# Fitting a nanobody to a DUF2185 protein

How do you grip a surface where grease and negative charge sit side by side? Our target, a bacterial DUF2185 domain-containing protein, offers hydrophobic side chains on its strands, with aspartates and glutamates close by. A binder has to cover the former without stranding the latter away from water or a polar partner. Every structure and outcome here is a computer prediction, untested at the bench.

Here is the target: MEENKLIPFTDAPDTAVITCCHVTDDGAPVLYVSHDEDDGMWQFLCGGEHSEDEARIVSLRYIYELDHSVGLLKDMPCGSYAERESPAEEWIVNG

And here is our starting nanobody: QVQLVESGGGSAQPGGSLRLSCAVSGSDFHVFSMGWFRQAPGKQRELVARILKFLGLINYADSVKGRFTISRDNGWNTVYLQSNSLKPEDSAVYYCNVGVIYPGSVELYDYWGQGTQVTVSS

Predicted starting complex, target first:
Amino acid sequence: MEENKLIPFTDAPDTAVITCCHVTDDGAPVLYVSHDEDDGMWQFLCGGEHSEDEARIVSLRYIYELDHSVGLLKDMPCGSYAERESPAEEWIVNG
Amino acid sequence: QVQLVESGGGSAQPGGSLRLSCAVSGSDFHVFSMGWFRQAPGKQRELVARILKFLGLINYADSVKGRFTISRDNGWNTVYLQSNSLKPEDSAVYYCNVGVIYPGSVELYDYWGQGTQVTVSS
Repeated sequence: MEENKLIPFTDAPDTAVITCCHVTDDGAPVLYVSHDEDDGMWQFLCGGEHSEDEARIVSLRYIYELDHSVGLLKDMPCGSYAERESPAEEWIVNG
Repeated sequence: QVQLVESGGGSAQPGGSLRLSCAVSGSDFHVFSMGWFRQAPGKQRELVARILKFLGLINYADSVKGRFTISRDNGWNTVYLQSNSLKPEDSAVYYCNVGVIYPGSVELYDYWGQGTQVTVSS
């Protein structure tokens, strides 16, 4: 499908990323995003408390299709993270 | 190809310390987790300590909390276990465990070191 060319990130759509089960299973919005300095891994999380069992590994395309608003962070540099209080609020980027 | 090199095992007196290291080498993967398990004769392998890429979460077995400290370098190339206040019941073979993610795959793959003996005399 040509939908792979529709994600706004420069990373390939099949790039593995980290998320939590609240996002994948429970419909929670993404409220915390990090672009990790050490290895460039992206993490897309619900912003709540987490335990090890709640980690999920998905494709970048999968997370983007669940929550297109993460695409606003496509240019966030490694070592930065972003938070918001709800899907209706703007991302606040910290680095 | 992931390669693990363990070091730092050996003998200690009760109350002593040992520092275990596990160097992770290879290319074309991301480290998701790294840590240590141990197995004493006649027992099942048990988690000792683990660090996850996920939020940097760290877990310790209850039996080692306050005595053992897990750490890593910034690049996820080496994990360390600082084992203080050692007891005879800490005697076991300690195994490095590394979970990795390969590019283009969402599967998690576990790799294990060959094990290093820790013996705490009574």

We number sequentially along each chain, without an antibody scheme. Each variant is made from the best design so far, the parent, and compared with it.

## CDR2 and the hydrophobic strands

We begin with R50G and F54I, and the variant scores below the parent. Binder R50 gives up its salt bridge to target E52. Binder F54 lies against target I18, C20, L45, H50, E54 and A55, and the smaller isoleucine no longer reaches C20 or E54. Either loss could be responsible.

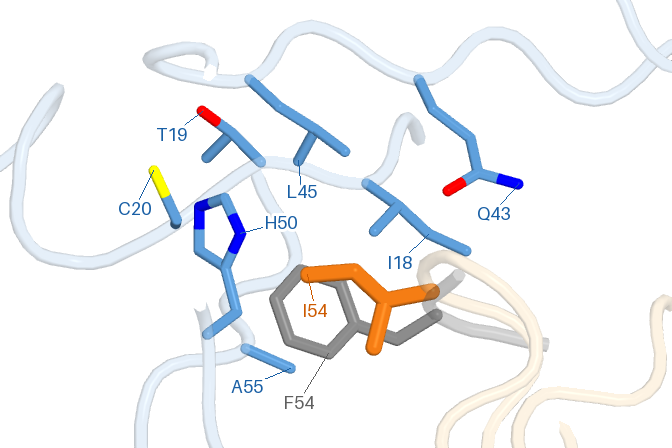
F54I, with the old side chain gray and the new one orange, among target residues in blue, including I18, C20, L45 and H50. Only one of the repeated predictions is pictured each time, with dashes for its possible hydrogen bonds; some don't hold up in repeat predictions, and the text doesn't count them.

Next come N59Y and I101N, and the predicted effect is negative. Tyrosine loses the hydrogen bond to target E52, while in CDR3 a polar asparagine gives up the isoleucine's hydrophobic contact with target I57.

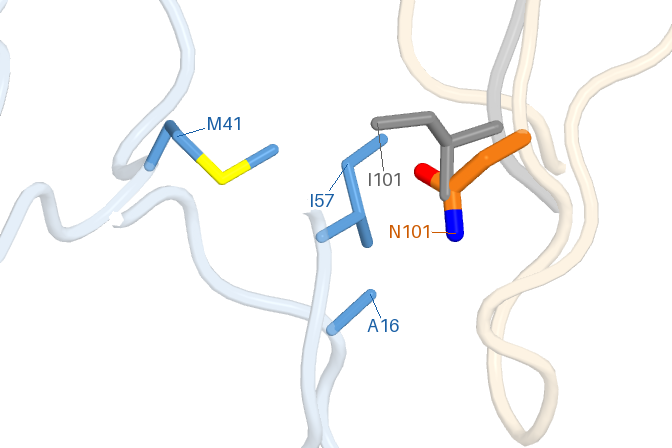
I101N beside target A16, M41 and I57.

L52S with L108Y gives a poorer predicted binder. The new side chains keep their respective partners, target E52 and I57, so the local contacts offer little explanation. Elsewhere, binder F32 slips off target A55, and framework W76 stops resting against target D38.

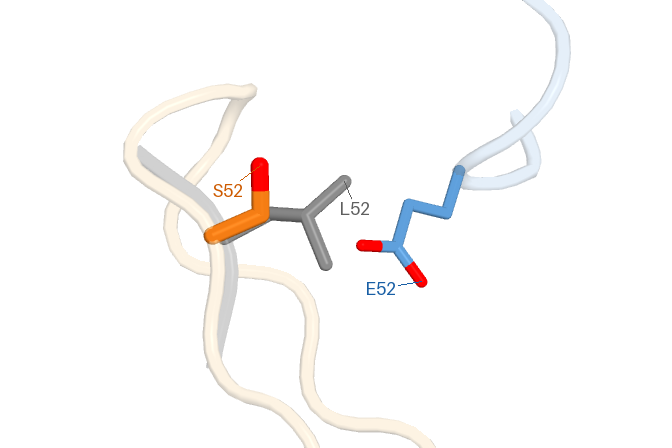
L52S next to target E52.

## CDR1 and CDR3 around target I57

With V31Y and F32V, the nanobody is predicted to bind more weakly. Binder position 31 only grazes the target's acidic loop either way. Binder F32, however, spans target I18, A55 and I57, and valine keeps only I57, which suggests that reach matters here.

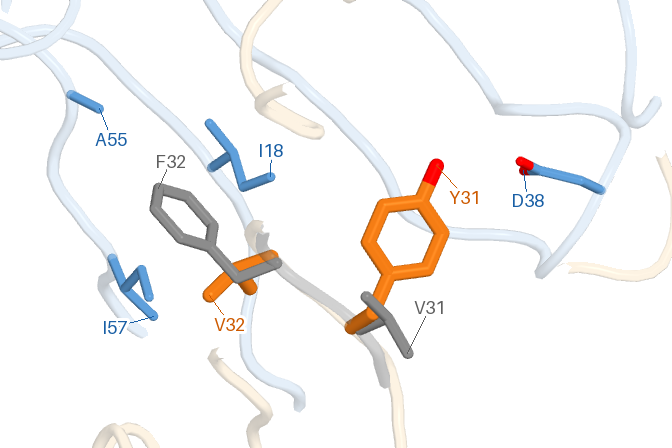
F32V and V31Y with target I18, D38, A55 and I57.

Now take F32W, R50N, N59H and I101V, which together score far below the parent. Tryptophan keeps the phenylalanine's partners. The likelier trouble is that target E52 loses both its salt bridge and its hydrogen bond, while the shorter valine only brushes target I57.

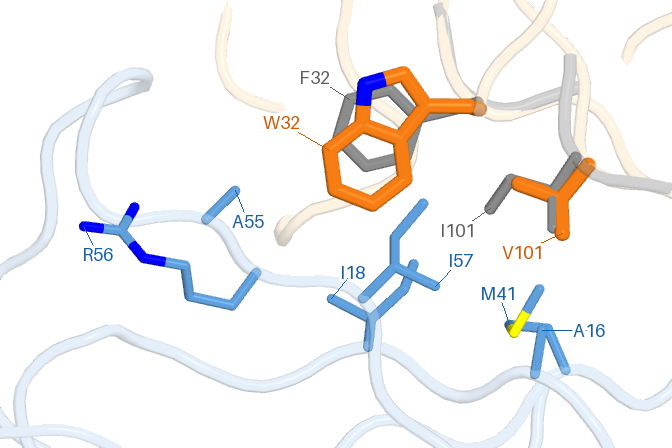
F32W and I101V near target A16, I18, A55 and I57.

The variant with L55I, I101W, G104M and S105G is inferior by the score. Tryptophan finds target A16 and M41, and methionine finds target D14. But position 101 leaves target I57, position 55 trades its packing against target L45 and H50 for a backbone hydrogen bond to Q43, and binder H30 loses its packing. Apparently the new contacts do not repay the old.

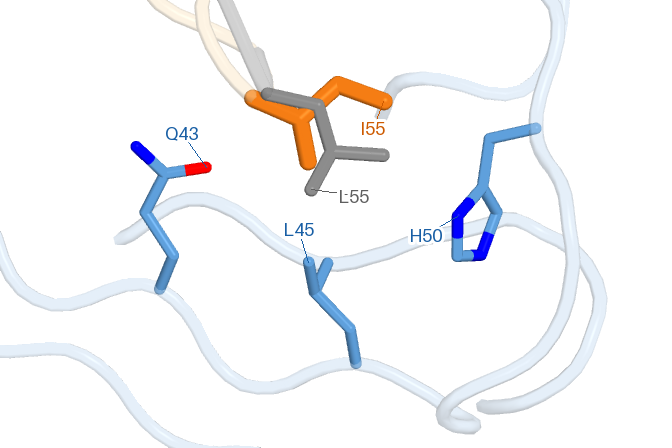
L55I beside target Q43, L45 and H50.

For V31L, R50Y, L57R and V106L, the predicted effect is strongly negative. Binder L106 adds target A16 to its neighbours, and R57 exchanges contact with target S51 for a hydrogen bond to the target H50 backbone. Tyrosine at 50 touches target E52 but cannot pair with its charge, so that salt bridge is again a suspect.

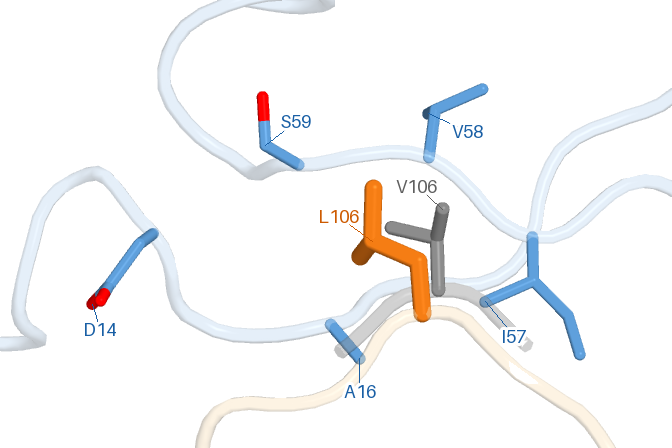
V106L among target A16, I57, V58 and S59.

## CDR2 around target L45 and H50

S33Y with L55D gives a better predicted binder, and it becomes the parent. Position 33 has no lasting contact with the target before or after. The aspartate stays against target L45 and H50, as leucine does, and adds a hydrogen bond to H50 and a backbone hydrogen bond to target Q43. A carboxylate suits a neighbouring histidine, though an indirect effect of the tyrosine remains possible.

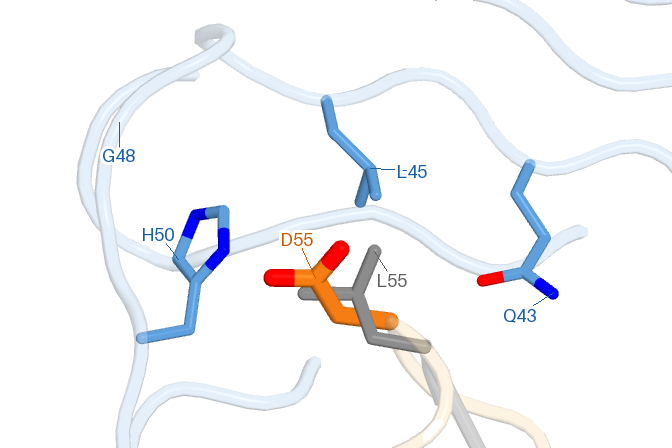
L55D with target Q43, L45, G48 and H50.

On this parent, H30N and F54L score far lower. Asparagine keeps the histidine's partners, target D39 and M41. Leucine lets go of target C20, E52 and E54, and neighbouring binder D55 loses its packing and its backbone bond. As with isoleucine, an aliphatic side chain seems a poor substitute for the broad ring.

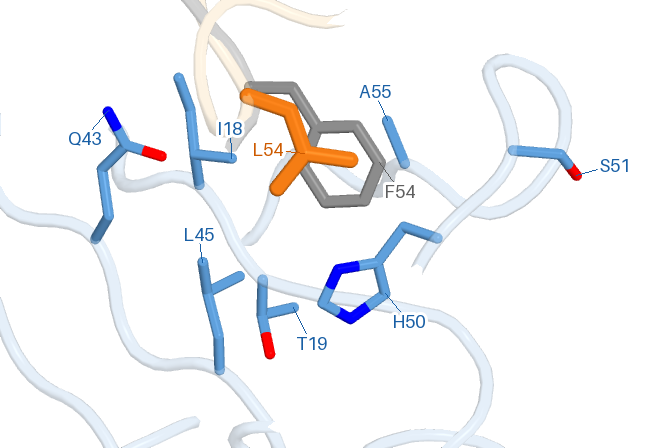
F54L among target I18, L45, H50 and A55.

Combine M34L, D55L, G56R and L57I, and the variant is predicted to bind more weakly. Position 34 stays out of contact, 57 keeps its partners, and 55 loses its hydrogen bond to target H50. Notice that the arginine makes new salt bridges to target D36 and D38: extra charge pairs do not guarantee a gain.

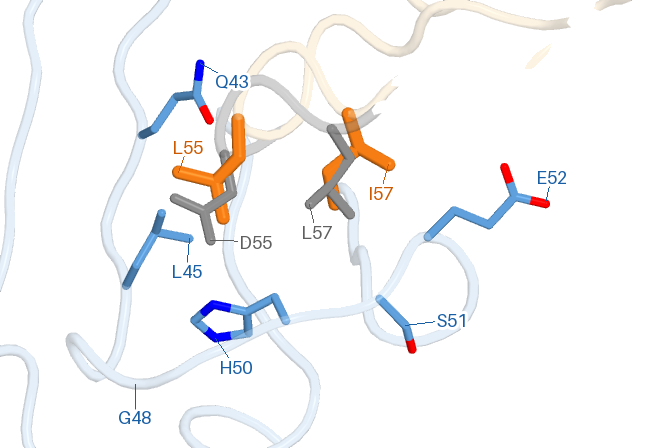
D55L and L57I near target L45, H50, S51 and E52.

The pair L52I and I101N has a negative predicted effect. Isoleucine at 52 still meets target E52, whereas asparagine at 101 again abandons target I57, making it the more plausible cause.

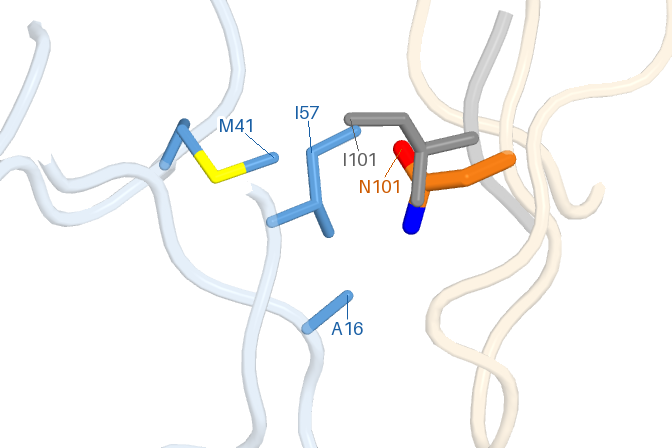
I101N with target A16, M41 and I57.

## CDR3 at target V58 and S59

Together, D28G, D55L, P103D and V106T score about level with the parent, which we keep. Positions 28 and 103 remain off the interface. Threonine adds target A16 and S59 to valine's partners, I57 and V58, while leucine gives up the hydrogen bond to target H50. Perhaps these changes cancel, or perhaps that bond is worth little.

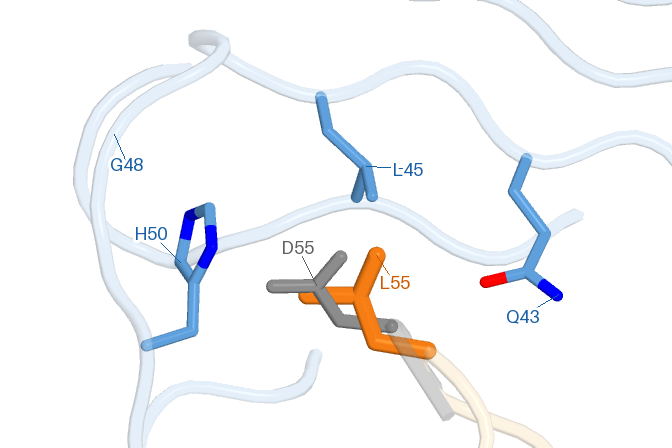
D55L beside target Q43, L45 and H50.

With G56R and V106Y, the variant is predicted to bind more tightly, and we carry both forward. Tyrosine lies across target A16, I57, V58 and S59 and hydrogen-bonds to the backbone of target D14. Its ring offers more surface than valine, and its hydroxyl suits a polar edge. The arginine only skims target D36 this time, so tyrosine is the likelier contributor, although neither is tested alone.

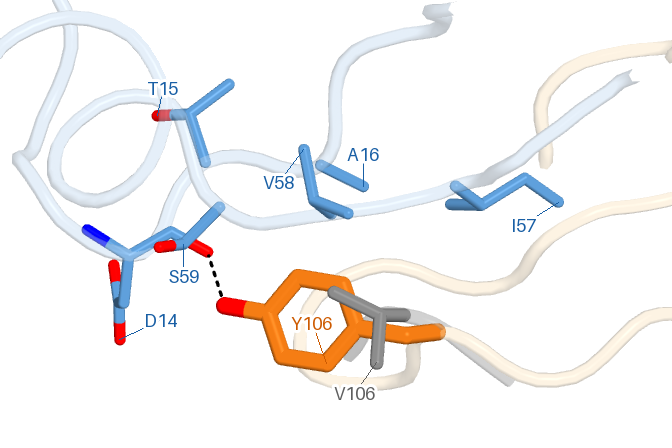
V106Y among target D14, A16, I57, V58 and S59.

## The acidic loop and the centre of the site

R50L, L52I, K53G and F54Y give a far poorer predicted binder, which cannot be placed reliably on the target. We can only reason from the parent. There, binder K53 forms salt bridges with target D36, D38 and D39, and binder R50 pairs with target E52. Removing both charges while altering the central ring probably takes away too much.

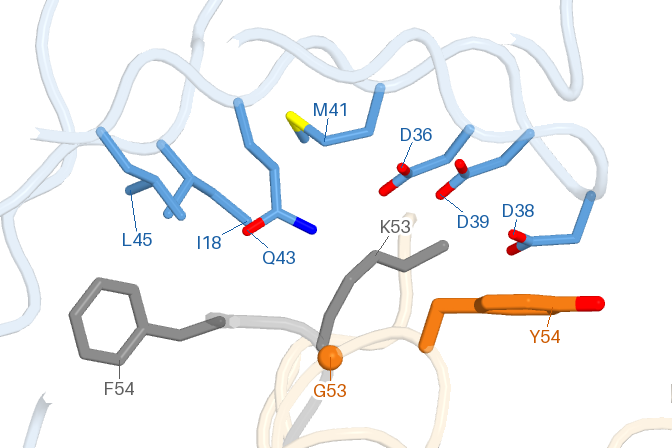
F54Y and K53G, laid onto the parent's pose, near target I18, D36, D38 and D39.

The variant with H30N, V31P, S105E and L108Y is superior by the score and becomes the parent. The contacts hardly explain why. Asparagine preserves the hydrogen bond to target D39 and the packing against D39 and M41, and the other new residues make only glancing contact. Proline might stiffen CDR1, but that is conjecture.

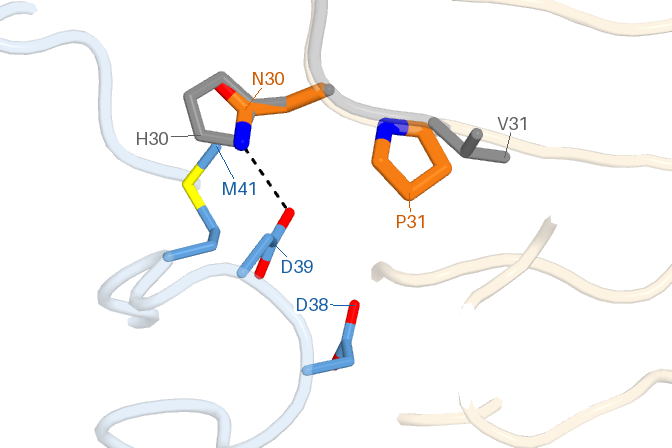
H30N and V31P beside target D38, D39 and M41.

Now we try L52I, D55G, L57Y and E107D, and the predicted effect is strongly negative. Positions 52 and 107 keep their contacts. Glycine retains the backbone bond to target Q43 but has no side chain for target L45 and H50. Tyrosine gains a hydrogen bond to the target G48 backbone while leaving S51 and E52. The lost CDR2 coverage probably outweighs that bond.

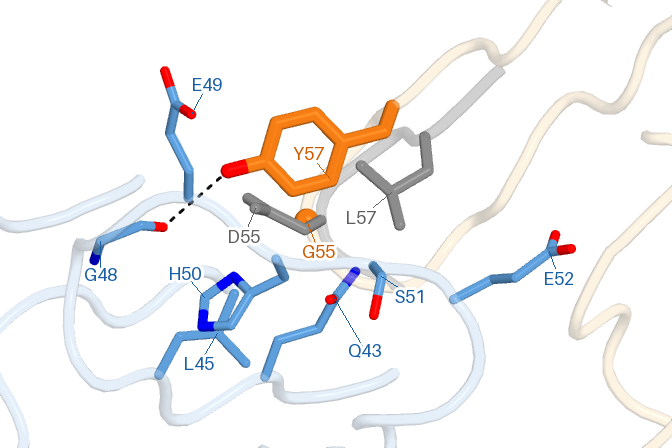
L57Y and D55G with target L45, G48, H50, S51 and E52.

## Target M41 and the neighbouring strands

N30S with Y106N scores below the parent. Serine falls nearly out of reach of target D39 and M41, and asparagine keeps only target V58 from the tyrosine's footprint. Both loops lose contact, so we cannot divide the blame.

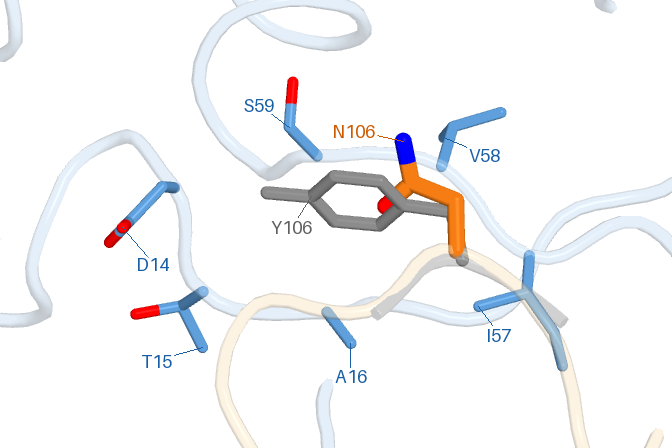
Y106N near target D14, A16, I57 and V58.

Pair N30S with F54R instead, and the variant is predicted to bind far more weakly. No dependable arrangement of the complex emerges. Since N30S is shared with the previous variant, the deeper fall points to arginine, which would bring a charge into the hydrophobic patch around target I18 and L45.

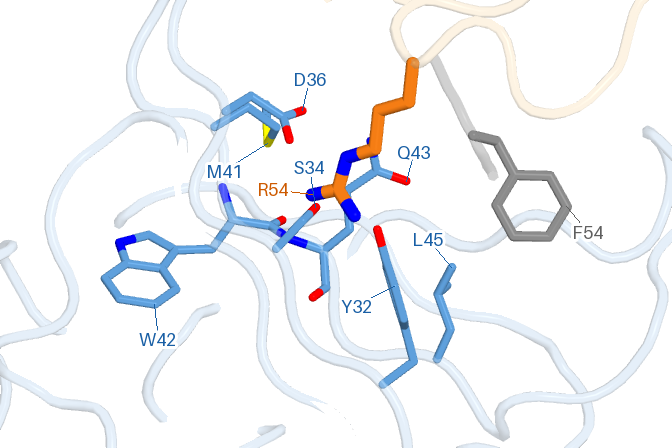
F54R, laid onto the parent's pose, near target Y32, M41, Q43 and L45.

I101V with E105G is inferior by the score. Binder I101 rests on target I18 and I57, whereas valine, one carbon shorter, scarcely reaches I57. Position 105 is marginal either way, but binder N30 also loses its hydrogen bond to target D39, so the cost may spread beyond CDR3.

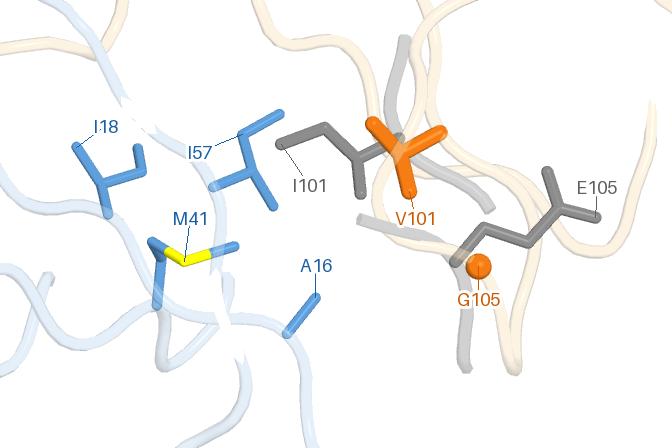
I101V and E105G with target A16, I18, M41 and I57.

## The whole interface

The best design carries H30N, V31P, S33Y, L55D, G56R, S105E, V106Y and L108Y. It scores far above the start, and its interface is predicted with confidence.

Here is its sequence: QVQLVESGGGSAQPGGSLRLSCAVSGSDFNPFYMGWFRQAPGKQRELVARILKFDRLINYADSVKGRFTISRDNGWNTVYLQSNSLKPEDSAVYYCNVGVIYPGEYEYYDYWGQGTQVTVSS

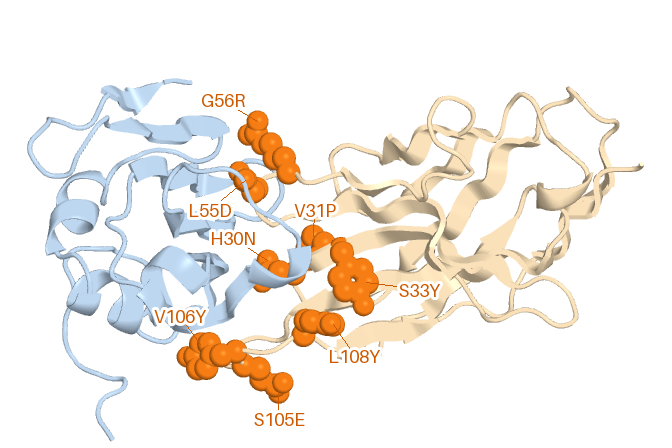
The final complex, with the target pale blue, the binder pale orange and side chains that differ from the start as orange spheres.

So what does this target want? Our mutations always come in groups, so the answer is an inference. At the centre, the predictions favor phenylalanine at binder position 54, covering the patch around target I18 and L45. They favor positive charges beside it: R50 for target E52, supported by binder N59, and K53 for target D36, D38 and D39.

Around that core, they favor binder F32 and I101 against target I18 and I57, and tyrosine at 106 reaching toward target D14. Position 30 suits a hydrogen-bonding partner for target D39, such as asparagine or histidine. Position 55 suits a side chain that stays against target L45 and H50, with aspartate retained and leucine apparently tolerable.

The predictions argue against replacing binder F54, removing the positive charges at 50 and 53, shrinking 32 or 101, or stripping 55 to glycine. They favor keeping that core intact and extending contact at its edges.